Engineer: The target is a bacterial RNA-binding protein, or possibly one domain of it: MDKIKDIVNDVMGDWAVKREGAGPEAPSAWLKKVLTKKELAHIRFNYFKKGVLGVWVDSSSWLYAFNLKKPDLLEKLRKVAGGIQDIRFRIGVTK

The starting binder is a nanobody: QVQLVESGGGLVQAGGSLRLSCAASGSIPNILGMGWYRQAPGKQRELVAAIMSSGGTIYADSVKGRFTISRDNAKNTVYLQMNSLKPGDTAVYYCNLQSLRYNDLVAYWGQGTQVTVSS

Folding the sequences together gives this model.
């Protein structure tokens, strides 16, 4: 009866303690490490599958700008996370 | 058929100036921007400058303050004014155009024009 509550408490306790020895990061955190605050305001993480990082972009101007710098972005991203083969930008809602 | 035709390259002494032109012909829907890349022997092709259809510009750090990109909207022509040229600017310069098709970018490239800066 209480096993689910015990698991939830363990997860919450572990989460609160783990910040010094950080485990694997979510793909959205990789973008935060390599993009400026201004750039981050115009994108949203979509997916990461088979080495391809999918990203929503909120305008055609930002789509163009990000694709111009894609080789540099890929180089920076590979330094923070292995296994990235490509980034695919698409126009969509980023809120 | 889309064609990009570059002109204006050549030999110039260090400190000199050149103006490159690139004219786009053919029917190209949804042009997002045009720009210039360059490639020196043994090096990777690098972005030099780009101008968005919205008018915004992007420059490589190595050319900021020396190069200016501009566009003639009526002619689908982009220009690169290159001032204070240095031997390190020697490269083949390629015109690039990107358009949007079905939410994907399609890139078009010119044949390239040689710029040589002698000391």
């Amino acid at each position: 009866m209480d096993k689910i509550k015990d698991i939830v408490n363990d997860v919450m306790g572990d989460w609160a303690v783990k910040r010094e020895g950080a485990g694997p990061e979510a793909p959205s955190a990789w973008l935060k490490k390599v993009l400026t605050k201004k750039e981050l305001a115009h994108i949203r993480f979509n997916y990461f599958k088979k080495g391809v990082l999918g990203v929503w972009v909120d305008s055609s101007s930002w789509l163009y700008a990000f694709n111009l710098k894609k080789p540099d972005l890929l180089e920076k991203l590979r330094k923070v996370a292995g296994g990235i083969q490509d980034i695919r930008f698409r126009i969509g809602v980023t809120k | 058929q889309v064609q990009l035709v570059e002109s204006g390259g050549g030999l110039v002494q260090a400190g000199g100036s050149l103006r490159l032109s690139c004219a786009a012909s053919g029917s190209i829907p949804n042009i997002l921007g045009m720009g210039w890349y360059r490639q020196a022997p043994g090096k990777q092709r690098e972005l030099v400058a780009a101008i968005m259809s919205s008018g915004g510009t992007i420059y490589a750090d190595s050319v900021k303050g020396r190069f200016t990109i501009s566009r003639d909207n009526a002619k689908n022509t982009v220009y690169l004014q290159m001032n204070s040229l240095k031997p390190g600017d020697t490269a083949v310069y390629y015109c690039n155009l990107q358009s949007l098709r079905y939410n994907d970018l399609v890139a078009y490239w010119g044949q390239g024009t040689q710029v040589t800066v002698s000391s």

Where does it sit?

Analyst: Against a helical surface that includes the target's S61, L63, Y64, N67 and L68, and a strand carrying R90 and I91. The nanobody's CDR1, CDR2 and framework meet the helical part, while CDR3 also reaches the strand. Numbering is sequential along each chain, with no antibody scheme. Both the complexes and the binding outcomes are computed predictions, not measurements.

Engineer: Is I58K+N103D favourable or unfavourable for binding?

Analyst: Unfavourable, as predicted. I58 in CDR2 rests on the target's A65, while N103 in CDR3 lies against R90 and hydrogen-bonds to the backbone of I91. The variant has no reliable pose, and either new charge could be responsible. The starting design remains the current lead.

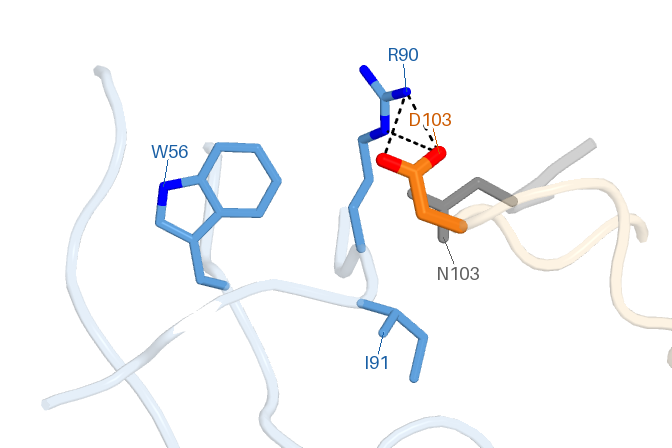
N103D near the target's W56, R90 and I91, with the old side chain gray, the new one orange and target residues blue. Here and below, any dashes link polar atoms that lie close in one sampled model; the text goes by what most predictions agree on, which may be fewer bonds.

Engineer: Does G33F hurt binding?

Analyst: Yes, predicted binding suffers badly. G33 in CDR1 only grazes the target's Y64, and with phenylalanine no dependable pose emerges. There may be no room for a ring, or the loop may need glycine's flexibility.

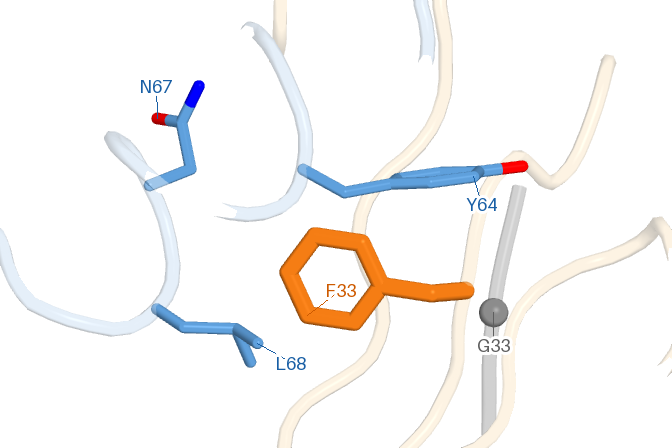
G33F with the target's Y64, N67 and L68.

Engineer: Suppose S54N+D104S is introduced. Does binding drop?

Analyst: No, it is predicted to stay level. CDR2's S54 gives up its hydrogen bond to the target's S61, and CDR3's D104 its salt bridge to R90; the new residues only brush the target. The binder's M52 also leaves S61. However, its L100 now packs against the target's I91, and its N103 pairs with I91 backbone to backbone, which may compensate. The pair is not kept.

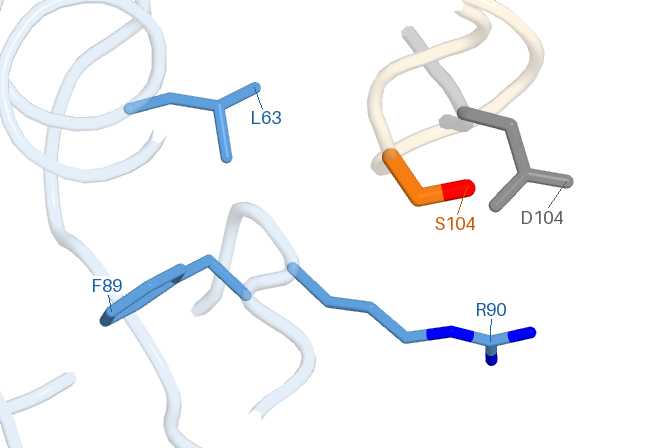
D104S with the target's L63, F89 and R90.

Engineer: Does M52L compromise binding relative to the current lead?

Analyst: Yes, the prediction is worse. M52 in CDR2 lies against the target's S61 and Y64, and the leucine variant cannot be placed with confidence. A side chain that branches nearer the backbone may fit this spot less well.

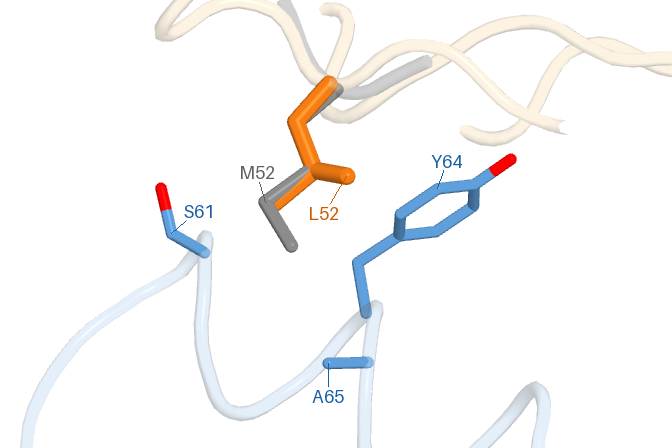
M52L with the target's S61, Y64 and A65.

Engineer: Is A50V favourable or unfavourable?

Analyst: Unfavourable in the model. A50 in CDR2 nestles against the target's Y64 and L68. Valine leaves the pose uncertain, perhaps because its extra methyl groups crowd an already close fit.

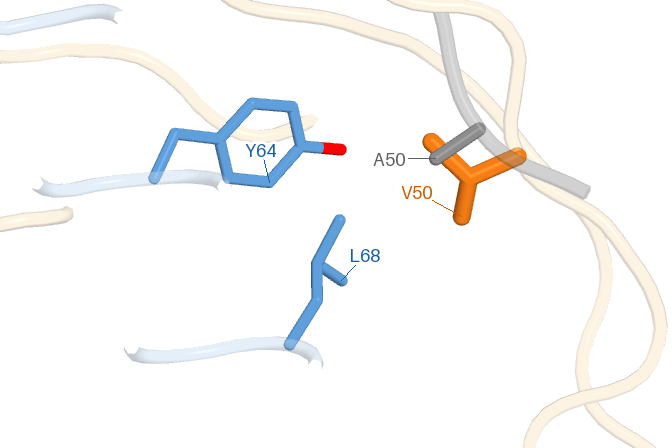
A50V with the target's Y64 and L68.

Engineer: Does N103I hurt binding?

Analyst: No, it is predicted to help, and becomes the current lead. Asparagine lay against the target's R90 and hydrogen-bonded to I91's backbone. Isoleucine packs against both and forms a backbone-to-backbone hydrogen bond with I91. The binder also gains contacts from L32 to the target's S60 and from L100 to I91, plus a salt bridge from D104 to R88. Isoleucine favors extended backbones, so it may help seat CDR3 along the strand.

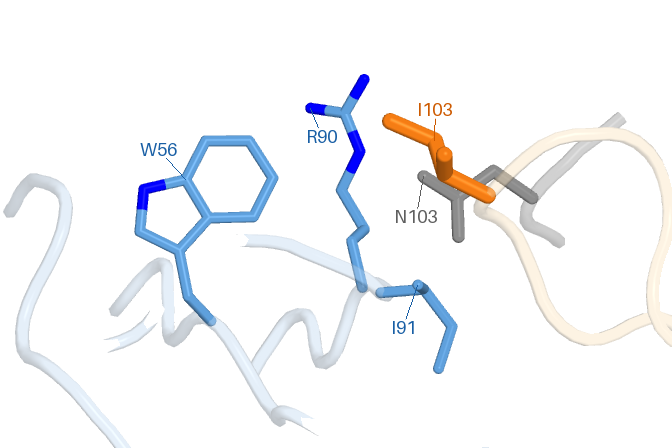
N103I with the target's W56, R90 and I91.

Engineer: If L100F goes in, does binding drop?

Analyst: Yes, it is predicted to drop. L100 in CDR3 touches the target's I91, and phenylalanine reaches S60 and L63 as well. The binder's I58 picks up the target's L68 and K69, but its I103 loses both the R90 packing and the backbone bond to I91, and its A50 leaves Y64. The ring seems to shift the binder at the expense of more useful contacts.

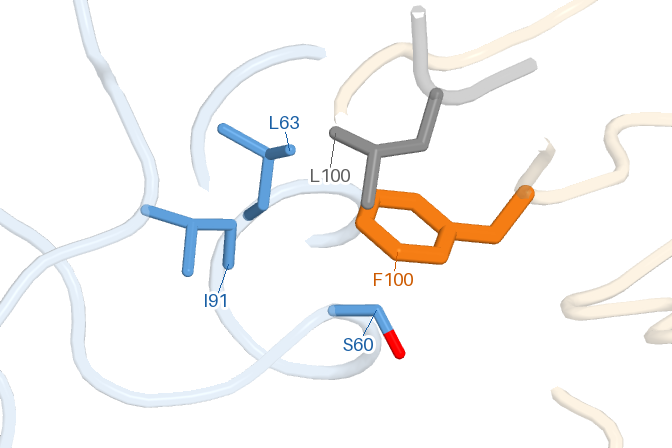
L100F with the target's S60, L63 and I91.

Engineer: Does L105V compromise binding relative to the current lead?

Analyst: No, it is a predicted improvement and joins N103I in the current lead. This CDR3 position packs against the target's L63 and N67 both before and after, so the contacts don't explain the gain.

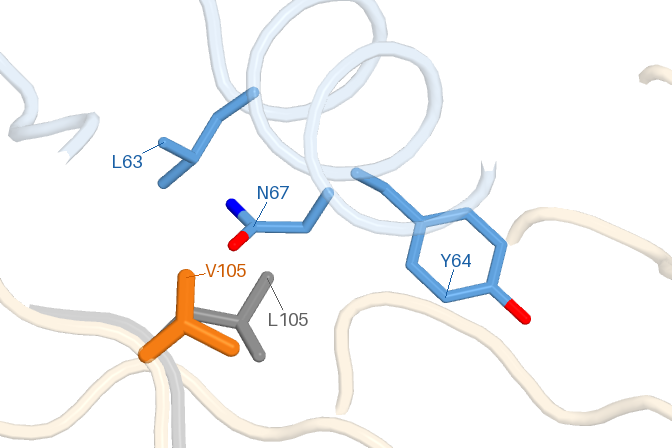
L105V with the target's L63, Y64 and N67.

Engineer: Is G35Y favourable or unfavourable?

Analyst: Strongly unfavourable, by prediction. G35 in CDR1 makes only glancing contact with the target's Y64, and the tyrosine variant has no trustworthy pose. A bulky side chain probably takes space that the target's helix needs.

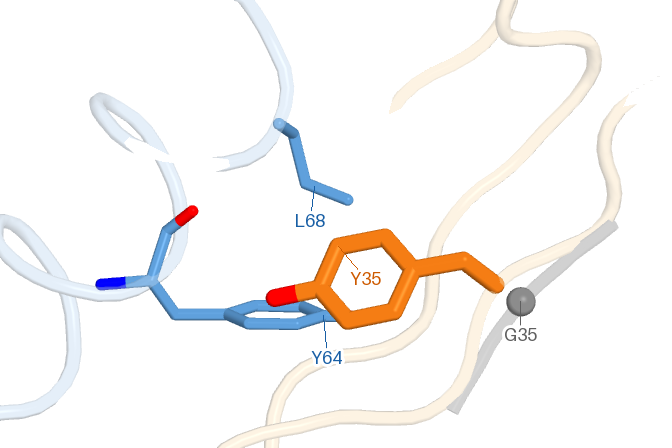
G35Y, overlaid on the earlier design's pose, with the target's Y64 and L68.

Engineer: Does I58F hurt binding?

Analyst: No, predicted binding is essentially unchanged. In the current lead, I58 only skims the target's A65 and L68. Phenylalanine packs against L68, but the binder's framework Y37 loses its own packing there. That looks like an even trade, and I58 stays.

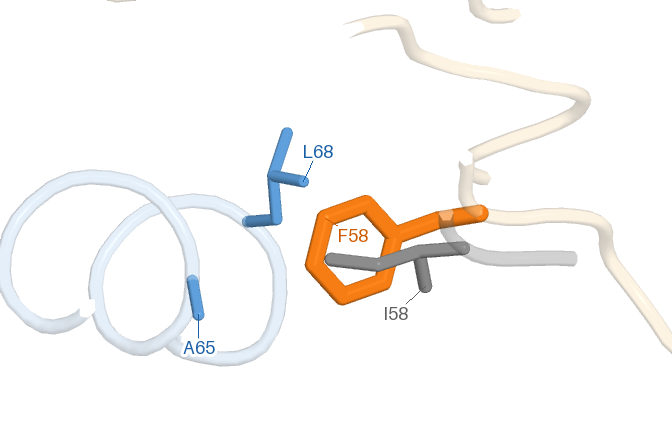
I58F with the target's A65 and L68.

Engineer: Suppose I103D is introduced. Does binding drop?

Analyst: Yes, a drop is predicted. I103 now lies against the target's W56, R90 and I91, with the backbone bond to I91. Aspartate keeps only R90, forming a salt bridge with it, while the binder's D104 stops packing on that arginine. The charge pair apparently cannot make up for the lost packing and backbone bond.

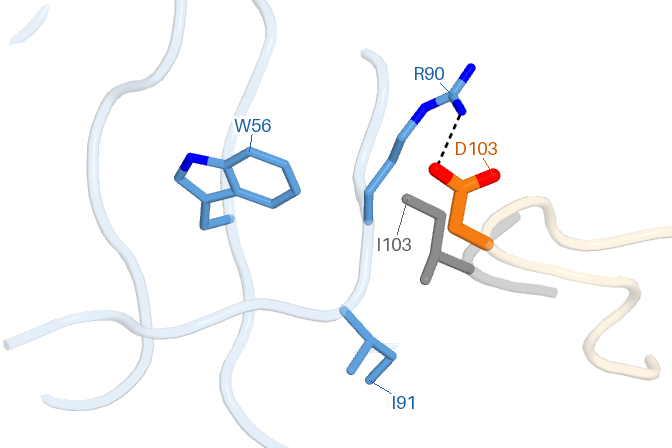
I103D with the target's W56, R90 and I91.

Engineer: Does M52E+Q98F compromise binding relative to the current lead?

Analyst: No, predicted binding improves, and both replacements are carried forward. E52 keeps methionine's packing against the target's S61 and Y64 and adds a hydrogen bond to S61. In CDR3, Q98 packed only on Y64, whereas F98 also covers N67 and L68. A carboxylate suits a serine hydroxyl, and a ring suits that largely hydrophobic patch, but the trial cannot divide the credit.

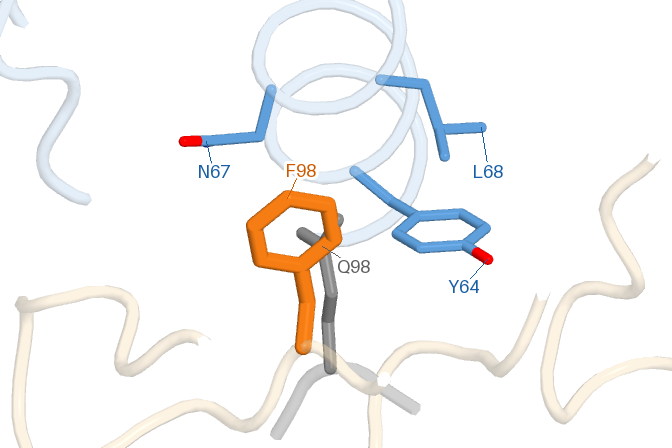
Q98F with the target's Y64, N67 and L68.

Engineer: Is I103N favourable or unfavourable?

Analyst: Neither; the prediction looks neutral, so I103 stays. Like isoleucine, asparagine packs against the target's R90 and I91. The backbone-to-backbone bond gives way to a hydrogen bond with R90 and another to I91's backbone. The binder's L32 and L100 gain the target's L63, while its D104 loses the R88 salt bridge. Isoleucine's earlier advantage therefore seems to depend on the surrounding residues.

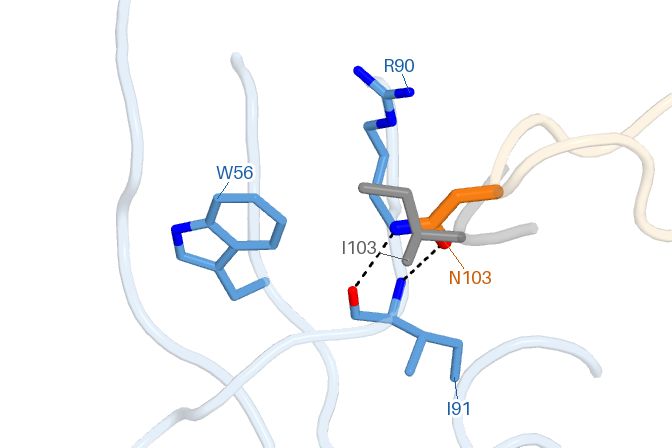
I103N with the target's W56, R90 and I91.

Engineer: Does L32V+F98P hurt binding?

Analyst: Yes, it is predicted to hurt severely. L32 in CDR1 packs against the target's S60 and Y64, and F98 against Y64, N67 and L68. The variant has no reliable pose. Both replacements shrink the cover around Y64, and proline may distort CDR3, but their effects cannot be separated.

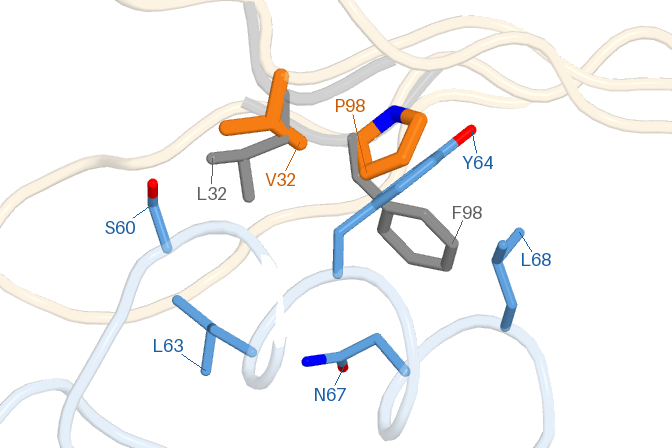
L32V+F98P, overlaid on the earlier design's pose, with the target's S60, L63, Y64, N67 and L68.

Engineer: If L32Q+F98S goes in, does binding drop?

Analyst: Yes, it is predicted to fall sharply, again without a convincing pose. The same two hydrophobic neighbors of the target's Y64 turn polar, so lost packing is a plausible cause, even without a proline.

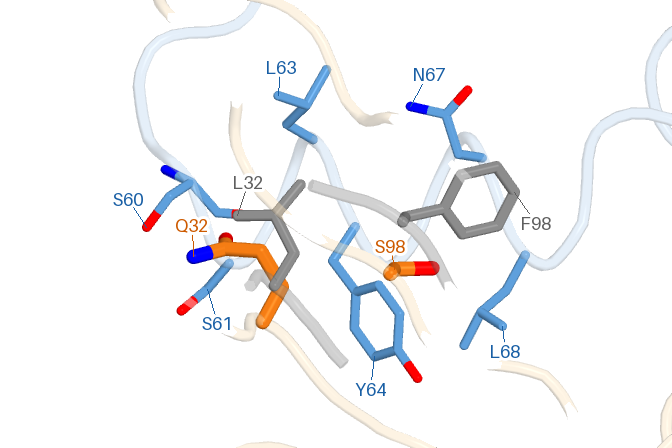
L32Q+F98S with the target's S60, S61, L63, Y64, N67 and L68.

Engineer: Does L32N+G35S compromise binding relative to the current lead?

Analyst: Yes, heavily in the prediction, and the pose is unresolved. Asparagine may be a poor substitute for leucine against the target's S60 and Y64, and serine adds bulk where glycine just skirts Y64. Either could account for the loss.

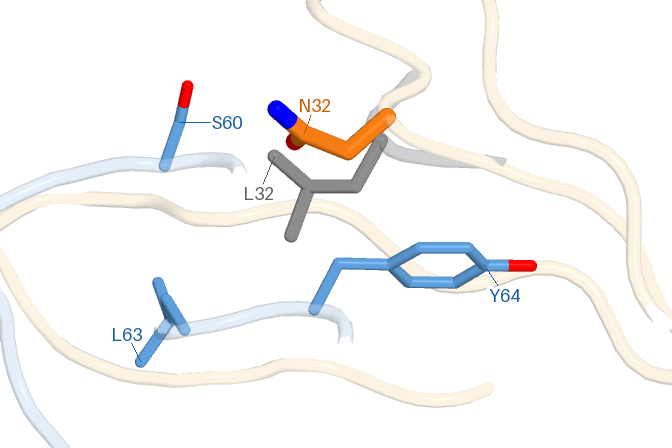
L32N, overlaid on the earlier design's pose, with the target's S60, L63 and Y64.

Engineer: Which design is best overall?

Analyst: The one with M52E+Q98F+N103I+L105V. It is predicted to bind far better than the start, with moderate confidence in its modelled interface.

Its sequence is: QVQLVESGGGLVQAGGSLRLSCAASGSIPNILGMGWYRQAPGKQRELVAAIESSGGTIYADSVKGRFTISRDNAKNTVYLQMNSLKPGDTAVYYCNLFSLRYIDVVAYWGQGTQVTVSS

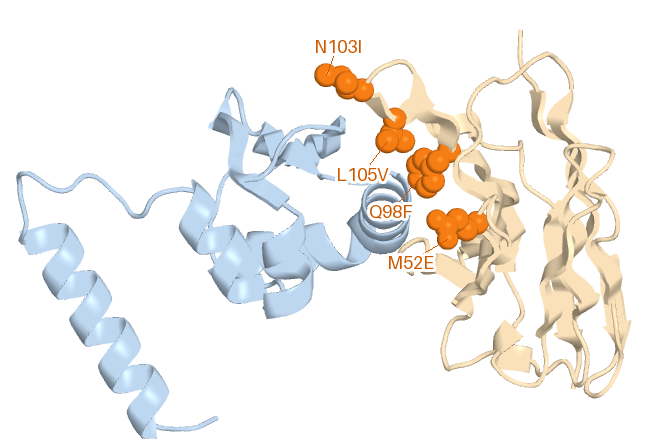
The whole final complex, target pale blue and binder pale orange, with side chains that differ from the start as orange spheres.

Engineer: What does this target want from a binder?

Analyst: The predictions favor close, mostly hydrophobic packing around the target's Y64 and L68. The binder's L32 and F98 flank Y64, M34 hydrogen-bonds to it through its backbone, and Y37, L47, A50 and F98 surround L68. E52 offers a hydrogen-bond acceptor to the target's S61, though its benefit appears only together with F98. Against the target's L63 and N67, binder position 105 does better with valine than leucine.

Along the strand, the predictions favor an uncharged residue at binder position 103 that packs on the target's R90 and I91 and hydrogen-bonds to I91's backbone. Isoleucine does this, and asparagine matches it in the final background. The binder's L100 also rests on I91. Its D104 pairs with the target's R88 and R90, though it may be dispensable, since an earlier design tolerates D104S alongside S54N.

They argue against added bulk at binder positions 33, 35, 50 and 100, leucine at 52 and aspartate at 103. Smaller or polar residues at 32 and 98 also fare badly, though that evidence comes only from paired replacements.